The target is a DUF2642 domain-containing protein from Paenibacillus albiflavus. Its binding site spans a helix, several strands and a lysine-bearing tail, and the binder is an antibody Fv.

Target sequence: MLKRHVTLQQAAVDGKKLHIICKDRRTVIGVAERYEDGYVKIRHNDRVTYILFTDIDKIYNIKQKPY

Starting design: VH: QVQLPESGPRLVKPSETLSLTCSVSGESISSGNYEWTWIRQHPGKGLEWIGNIYYNGNTEYSPSLKTRLTISIDTSKNQFYLRLNSATAADTAVYYCARENLNDDGVDVPNYGMDVWGQGTTVTVSS VL: DIVMTQSPLSLPVTPGEPASISCRSSQSHPYPNVLLPVDWYLQKPGQSPQLLIYLIEYRYSGVPDRFSGSGSGTYFTLKISRVEAEDVGVYYCMQGLENPYTFGQGTKVEIK

Here is the predicted structure of the unmutated complex.
């Protein structure tokens, strides 16, 4: 639990692109923008998704497009 | 069917520039979902990443080659290019171009990696 | 640089038997519990490399389900549940996290 909070907080600070697999098998892919109150804010294109940290199964860090 | 044939001189003299073309057919090189990549394989050895280019012209180069390396793109010809200056015998290899799939934002079935490769072209650097 | 080290370098197999190839990275992802993006490629004799597995465990389209990938931290494995004659060639792992993107040295799979 503590390590996941630190990981998600660091990923959001660093703006890392994540491929997240949820426990219900949902896949969420995008740039971590904020981690607050147990939710990570993931931006993908013009939309955002908030994921509760306890819903997360796996996290991959993937390559960002070179804008 | 997407194909990535490589072309260019097979023999390059030491100190000269190694120049190759990758011609993309079956799709547009201007897609925002792909990078276009050069890989080489020395005789009897494994694979070495050289560099890549995005359709907007942004590049990444292997640090070991960066000072001699230029990768460029011509979207109107649907081609991208490798130039490696000051060639030496150590540059003798089979050169591949490849398509790297970057598209993962908001897609239901993510794809990553170099999923389409050219047939390879052998370049020998020799007197 | 992240170094990818494969084992074994040579793998003689009998058709119908399982095979396993390992790949070790010199570094893990700096964040706890975040997975390193590792891909697997096969280069059949006389051919260009082809993508088998991406992001450690996902089979590329058209790849038979006898191929599977797993791993975490610094240790990654490609398994072939029942080797077929068409599976011979050199297998490469690759890390896609940071420049320079690096391949393992290859594992030659051949029929004994």
């Amino acid at each position: 639990m503590l390590k996941r909070h630190v990981t998600l907080q660091q990923a959001a600070v660093d703006g890392k692109k994540l491929h997240i697999i949820c426990k219900d098998r949902r896949t969420v892919i995008g740039v971590a923008e904020r981690y607050e109150d147990g939710y990570v804010k993931i931006r993908h294109n013009d939309r955002v998704t908030y994921i509760l940290f306890t819903d997360i199964d796996k996290i991959y860090n993937i390559k960002q497009k070179p804008y | 069917q997407v194909q990535l044939p490589e072309s260019g001189p097979r023999l390059v003299k030491p100190s000269e520039t190694l120049s190759l073309t990758c011609s993309v057919s079956g799709e547009s090189i201007s897609s925002g979902n792909y990078e276009w990549t050069w890989i080489r394989q020395h005789p009897g050895k494994g694979l070495e990443w050289i560099g890549n280019i995005y359709y907007n012209g942004n590049t990444e180069y292997s640090p070991s080659l960066k000072t001699r390396l230029t990768i460029s793109i011509d979207t109107s010809k649907n081609q991208f290019y490798l130039r490696l200056n000051s060639a030496t015998a150590a540059d003798t290899a089979v050169y591949y171009c490849a398509r790297e799939n970057l598209n993962d934002d908001g897609v239901d079935v993510p794809n990553y990696g170099m999923d389409v490769w050219g047939q390879g072209t052998t370049v020998t650097v020799s007197s | 640089d992240i170094v990818m080290t494969q084992s074994p370098l040579s793998l003689p197999v009998t058709p119908g038997e399982p095979a396993s190839i390992s790949c070790r990275s010199s570094q893990s992802h700096p964040y706890p519990n975040v997975l390193l993006p590792v891909d697997w490629y096969l280069q059949k004799p006389g051919q260009s490399p082809q993508l088998l597995i991406y992001l450690i465990e996902y089979r590329y389209s058209g790849v038979p389900d006898r191929f599977s990938g797993s791993g975490s931290g610094t240790y990654f494995t490609l398994k072939i549940s029942r080797v077929e004659a068409e599976d011979v060639g050199v297998y490469y792992c690759m890390q896609g996290l940071e420049n320079p993107y690096t391949f393992g040295q290859g594992t030659k799979v051949e029929i004994k």

All structures here are modelled, and every verdict on binding comes from a predicted interface score, not an experiment. Numbering runs sequentially along each chain. Antibody residues are marked heavy or light, and unmarked ones belong to the target. Each variant builds on the best design so far, the baseline.

The first variant combines heavy D105->F with light Y31->I. The aspartate has no steady contact, while the tyrosine rests against Q10, A11 and K16 and hydrogen-bonds to D14. The pair is predicted to bind far more weakly, and no reliable pose emerges. Losing the tyrosine's ring and hydroxyl is a plausible cause, though the new phenylalanine may contribute.

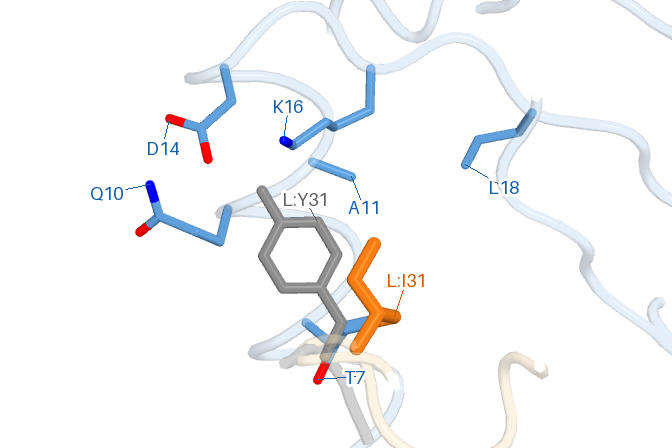
Light Y31->I near T7, Q10, A11, D14 and K16, with the old side chain gray, the new one orange and target residues blue. Only one of the repeated predictions is pictured each time, with dashes for its possible hydrogen bonds; some don't hold up in repeat predictions, and the text doesn't count them.

Heavy Y112->K and light Y58->L replace tyrosines lying against I62 and H19, respectively. This is expected to hurt badly, and the antibody cannot be placed with confidence. Lysine probably makes a poor partner for nonpolar I62, but either mutation could be responsible.

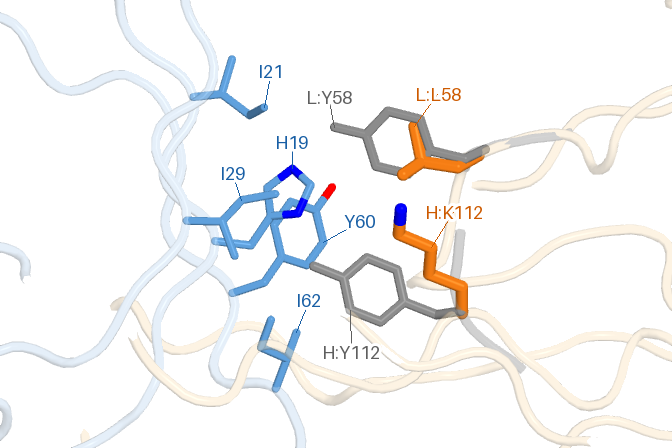
Heavy Y112->K and light Y58->L, overlaid on the earlier pose, with H19, I21, I29, Y60 and I62.

Heavy Y54->L changes only the residue resting on P66 in the tail. The variant is far inferior by the score, and its pose is uncertain. Aromatic rings stack well against proline, and branched leucine likely cannot supply the same flat surface.

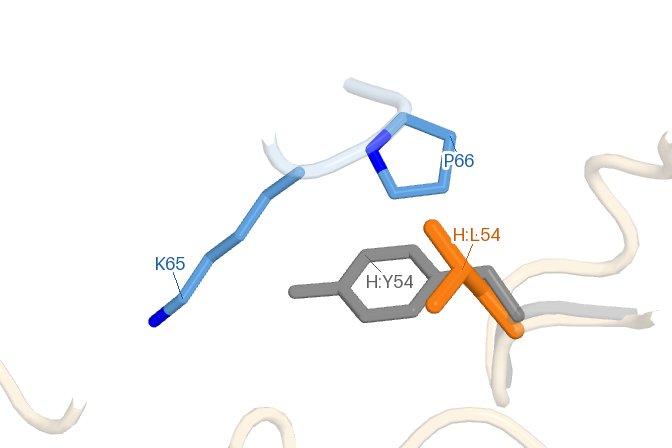
Heavy Y54->L, overlaid on the earlier pose, beside K65 and P66.

Heavy V107->S alters a CDR-H3 residue with no lasting hold on the target. It is predicted to boost binding and becomes the baseline. The serine finds no steady partner either, and heavy P110 loses touch with I29, so the contacts do not explain the gain.

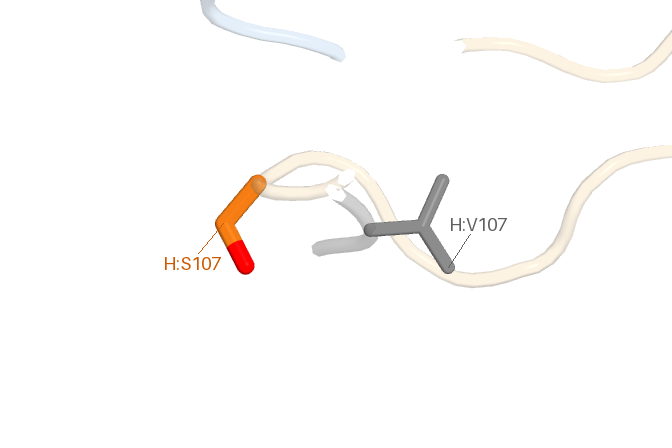
Heavy V107->S, with no target residue close enough to draw.

Next come light Y31->S, light L55->I and light Y58->V. Light Y31 lies along the helix, the leucine touches H19, Y60 and I62, and light Y58 hydrogen-bonds to H19. The result is expected to be a much weaker binder, with no trustworthy pose. Shrinking both tyrosines may strip packing from helix and strands at once.

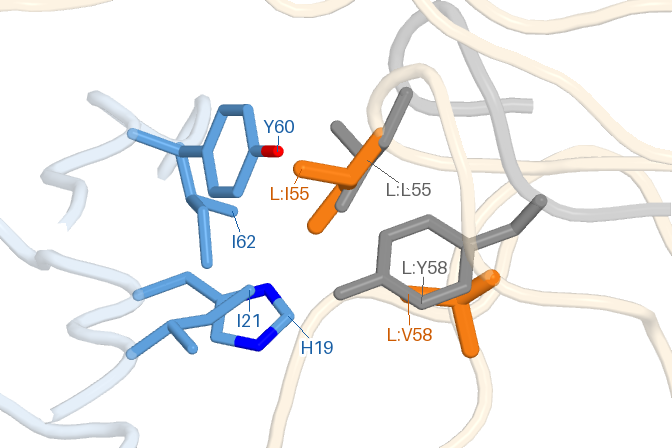
Light L55->I and light Y58->V near H19, I21, Y60 and I62.

Light N33->D and light I56->D introduce acids where the asparagine grazes K3 and I59 and the isoleucine leans on Y60. This variant is predicted to bind more tightly, and both mutations carry forward. Light D33 settles against K3, R4 and T7, with a salt bridge to R4 and a backbone hydrogen bond to T7, while light D56 still touches Y60. Matching the helix's positive charge is the likely benefit, though neither mutation is tested alone.

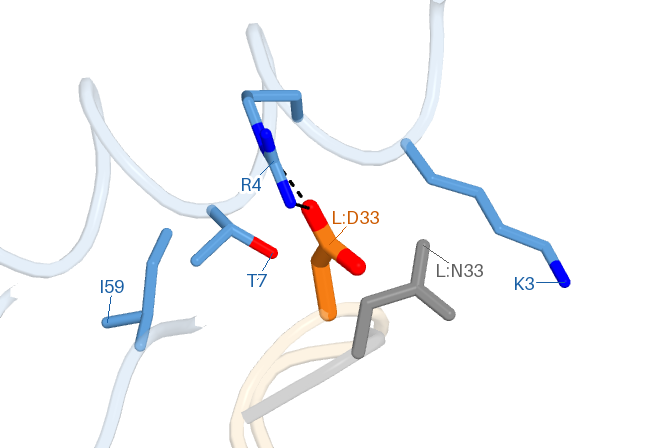
Light N33->D beside K3, R4, T7 and I59.

Heavy E100->D shortens an acid that forms a salt bridge with K63. Predicted binding is about the same, so the baseline keeps glutamate. The bridge disappears, as do heavy N33's and heavy L102's contacts with K65, but light Y101 gains a hydrogen bond to K63. That lysine's other partners, heavy E35 and heavy E60, may cushion the loss.

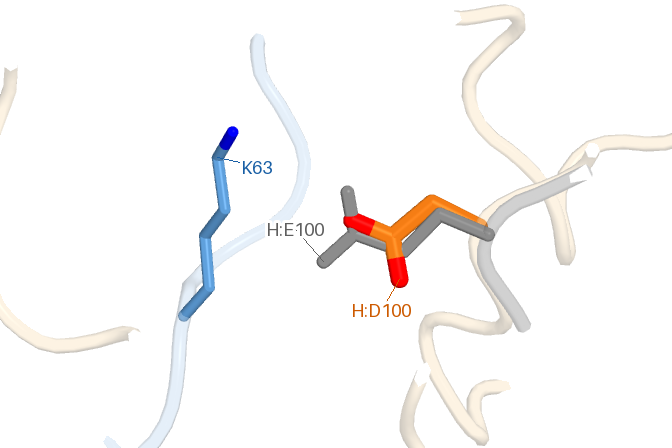
Heavy E100->D next to K63.

Light P37->E replaces a CDR-L1 proline that only brushes N61. The mutation is expected to hurt and is dropped. Glutamate makes the same faint contact, so the cause may lie in loop shape, which proline's ring constrains.

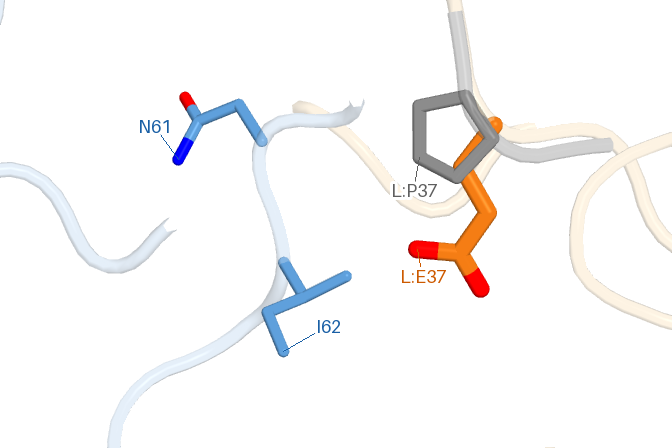
Light P37->E near N61 and I62.

Heavy G106->I is paired with light P37->L. The glycine sits at the fringe of H44 and R47, and the proline at the fringe of N61. Together they are predicted to diminish binding. The leucine reaches Y60, but the isoleucine holds nothing steadily and heavy P110 leaves H19. Glycine and proline both have unusual backbone preferences, so either loop could be disturbed.

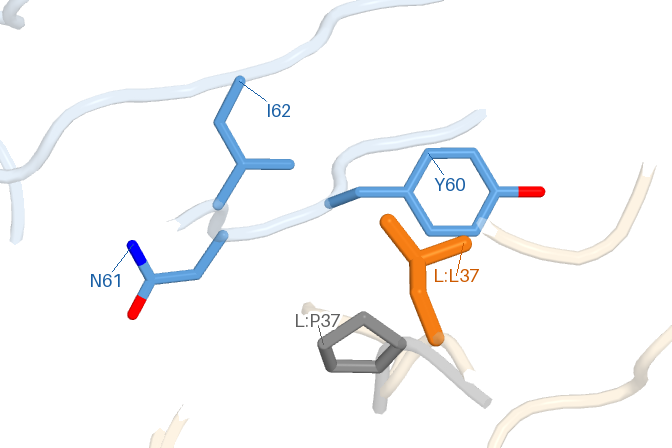
Light P37->L with Y60, N61 and I62.

Light Y31->K and light P37->S change that same proline and the tyrosine that covers T7, Q10, A11 and K16 while bonding to D14. By the score, this variant is far inferior. The serine touches Y60, while the lysine loses the tyrosine's contacts and sits close to K16. Repulsion between like charges probably adds to the cost of lost packing.

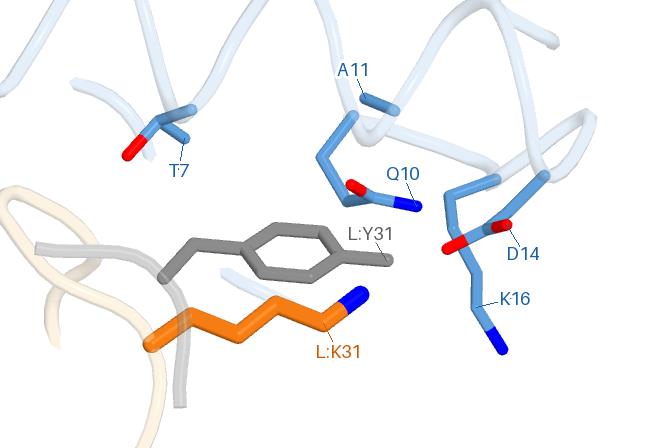
Light Y31->K among T7, Q10, A11, D14 and K16.

Light Y31->D puts the opposite charge at that helix contact, and light D33->G removes the side chain paired with R4. The variant is expected to be a weaker binder. Light D31 forms a salt bridge with K16, and the glycine makes just a backbone hydrogen bond to R4. The new charge pair apparently cannot repay the packing and bonds given up.

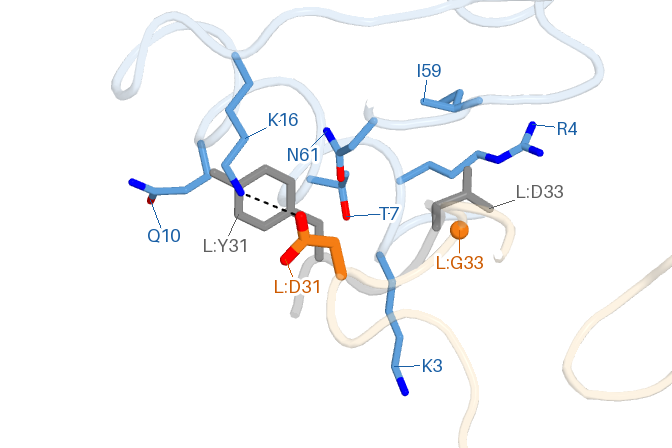
Light Y31->D and light D33->G near K3, R4, T7, Q10 and K16.

Heavy N33->D, light L35->Y and light V38->P arrive together. The asparagine hydrogen-bonds to K65, the leucine touches K58 and Y60 and pairs its backbone with that of I59, and the valine has no steady contact. The combination is expected to help and becomes the baseline. Heavy D33 forms a salt bridge with K65, and light Y35 lies on Y60 while extending the backbone pairing to N61. Light P38 has no steady partner but may stiffen the loop. Any of these could supply the gain.

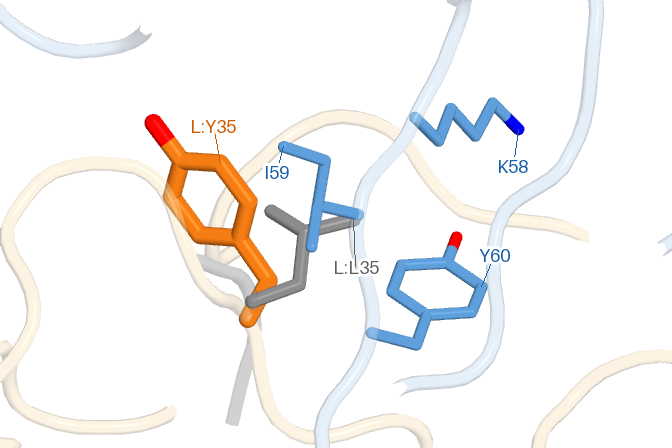
Light L35->Y alongside K58, I59 and Y60.

Light P37->A trims the proline, which in this baseline rests on Y60. The variant is predicted to bind more weakly. Alanine still touches Y60, but light L36 and light E98 lose their contacts with N61, again suggesting that the proline positions its neighbours.

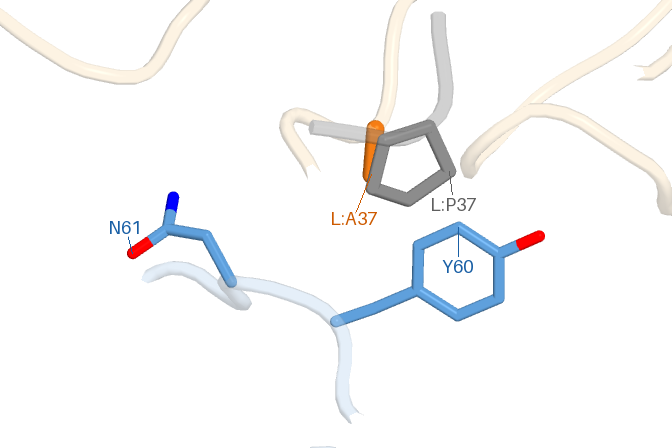
Light P37->A beside Y60 and N61.

Heavy D33->L and light D33->V put nonpolar side chains in place of the acids paired with K65 and R4, respectively. This is predicted to diminish binding sharply. The leucine hardly reaches K65, and the valine sits against K3, R4 and T7 without a salt bridge. Packing alone seems a poor substitute for charge at one or both positions.

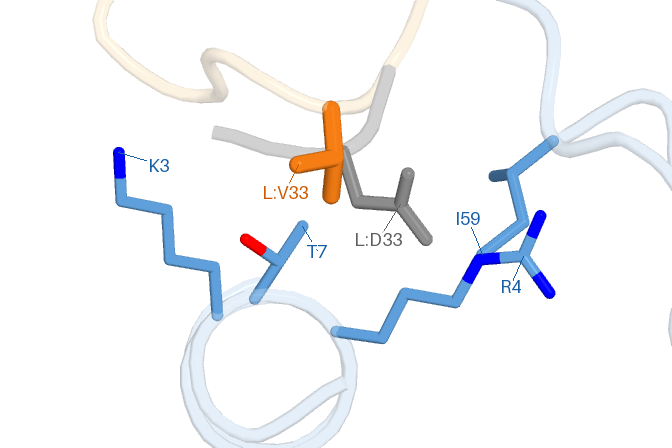
Light D33->V near K3, R4, T7 and I59.

Heavy D105->N neutralizes an aspartate that by now has its own salt bridge to K65. The variant is expected to be a stronger binder and takes over as the baseline. The asparagine only skims H44 and R47, but neighbouring heavy D104 gains contact with I29 and trades a backbone hydrogen bond to H44 for a side-chain one. Releasing K65, which heavy D33 already serves, may let the loop settle better.

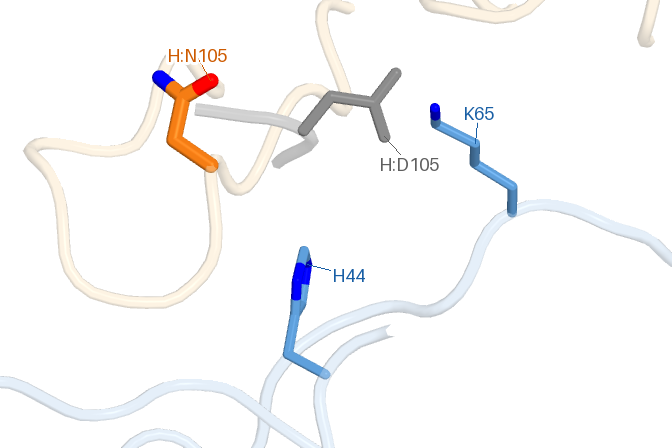
Heavy D105->N with H44 and K65.

Heavy D104->E lengthens the acid that engages K17, I29 and H44, while light Y31->D replaces the tyrosine on the helix. The predicted result is much weaker binding. The glutamate keeps the K17 salt bridge but loses I29 and H44, and light D31 touches K3 and hydrogen-bonds to T7. Both positions seem to give up a close fit.

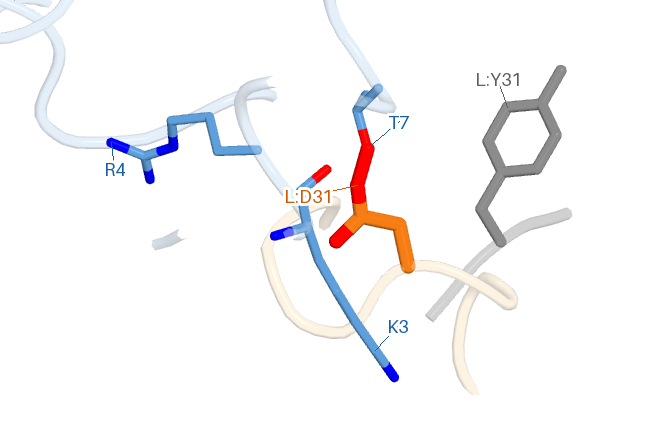
Light Y31->D near K3, R4 and T7, with the old binder overlaid on the new pose.

Light Y35->D swaps out the ring lying on Y60, at the position whose backbone pairs with I59 and N61. It is expected to hurt greatly. Those contacts survive, although light F76 parts from Y60 and light P30 from K16. Since both leucine and tyrosine are accommodated here, a small charged group is probably costly to bury against Y60.

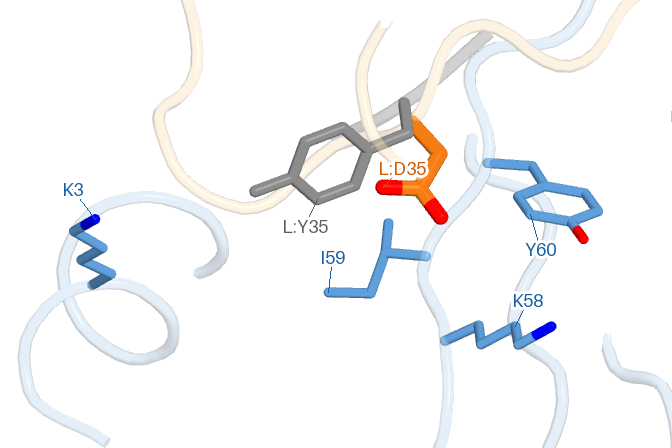
Light Y35->D with K3, K58, I59 and Y60.

Light Y31->D, light P32->K and light Y35->D change residues resting on the helix face, K3 and Y60, respectively. The variant is far inferior to the baseline by the score. Light D31 and light K32 make only glancing contact with the helix, while light D35 keeps its backbone pairing. Light Y35->D is already damaging alone, and the looser helix contact may add to that.

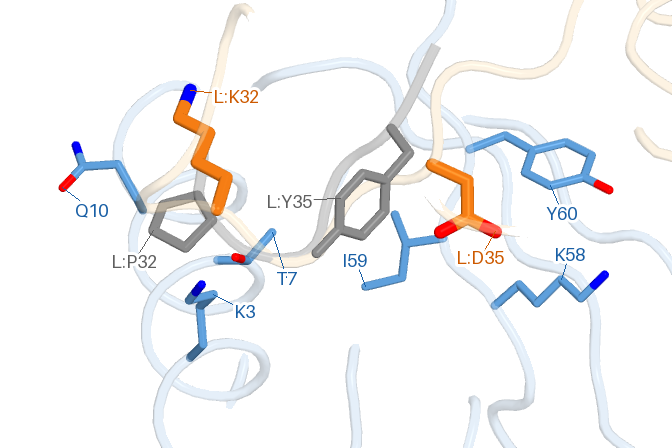
Light Y35->D and light P32->K near K3, T7, Q10, K58, I59 and Y60.

The best design carries heavy N33->D, heavy D105->N and heavy V107->S, with light N33->D, light L35->Y, light V38->P and light I56->D. It is predicted to bind far more tightly than the start, and its interface is modelled with confidence.

Final design: VH: QVQLPESGPRLVKPSETLSLTCSVSGESISSGDYEWTWIRQHPGKGLEWIGNIYYNGNTEYSPSLKTRLTISIDTSKNQFYLRLNSATAADTAVYYCARENLNDNGSDVPNYGMDVWGQGTTVTVSS VL: DIVMTQSPLSLPVTPGEPASISCRSSQSHPYPDVYLPPDWYLQKPGQSPQLLIYLDEYRYSGVPDRFSGSGSGTYFTLKISRVEAEDVGVYYCMQGLENPYTFGQGTKVEIK

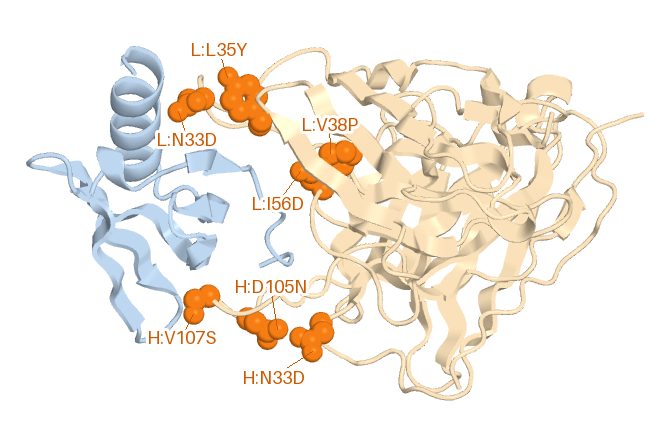
The whole final complex, with the target pale blue, the binder pale orange and side chains that differ from the start as orange spheres.

The predictions favor acids placed against this target's basic residues: light D33 at R4, heavy D33 at K65, heavy D104 at K17, and heavy E35, heavy E60 and heavy E100 around K63. Placement seems to matter more than total charge, since heavy E100 can be shortened with little effect and heavy position 105 does better as neutral asparagine.

They also favor aromatic packing, most clearly heavy Y54 on P66 and light Y35 on Y60, where CDR-L1 pairs with the backbone of I59 and N61. Light Y31 on the helix, heavy Y112 on I62 and light Y58 on H19 look worth keeping, though each is changed only alongside other mutations. Proline is preferred at light position 37, and serine over valine at heavy position 107. The changes to avoid are trading these rings for smaller or charged side chains, putting a positive charge beside K16, and making the acids that face R4 and K65 nonpolar.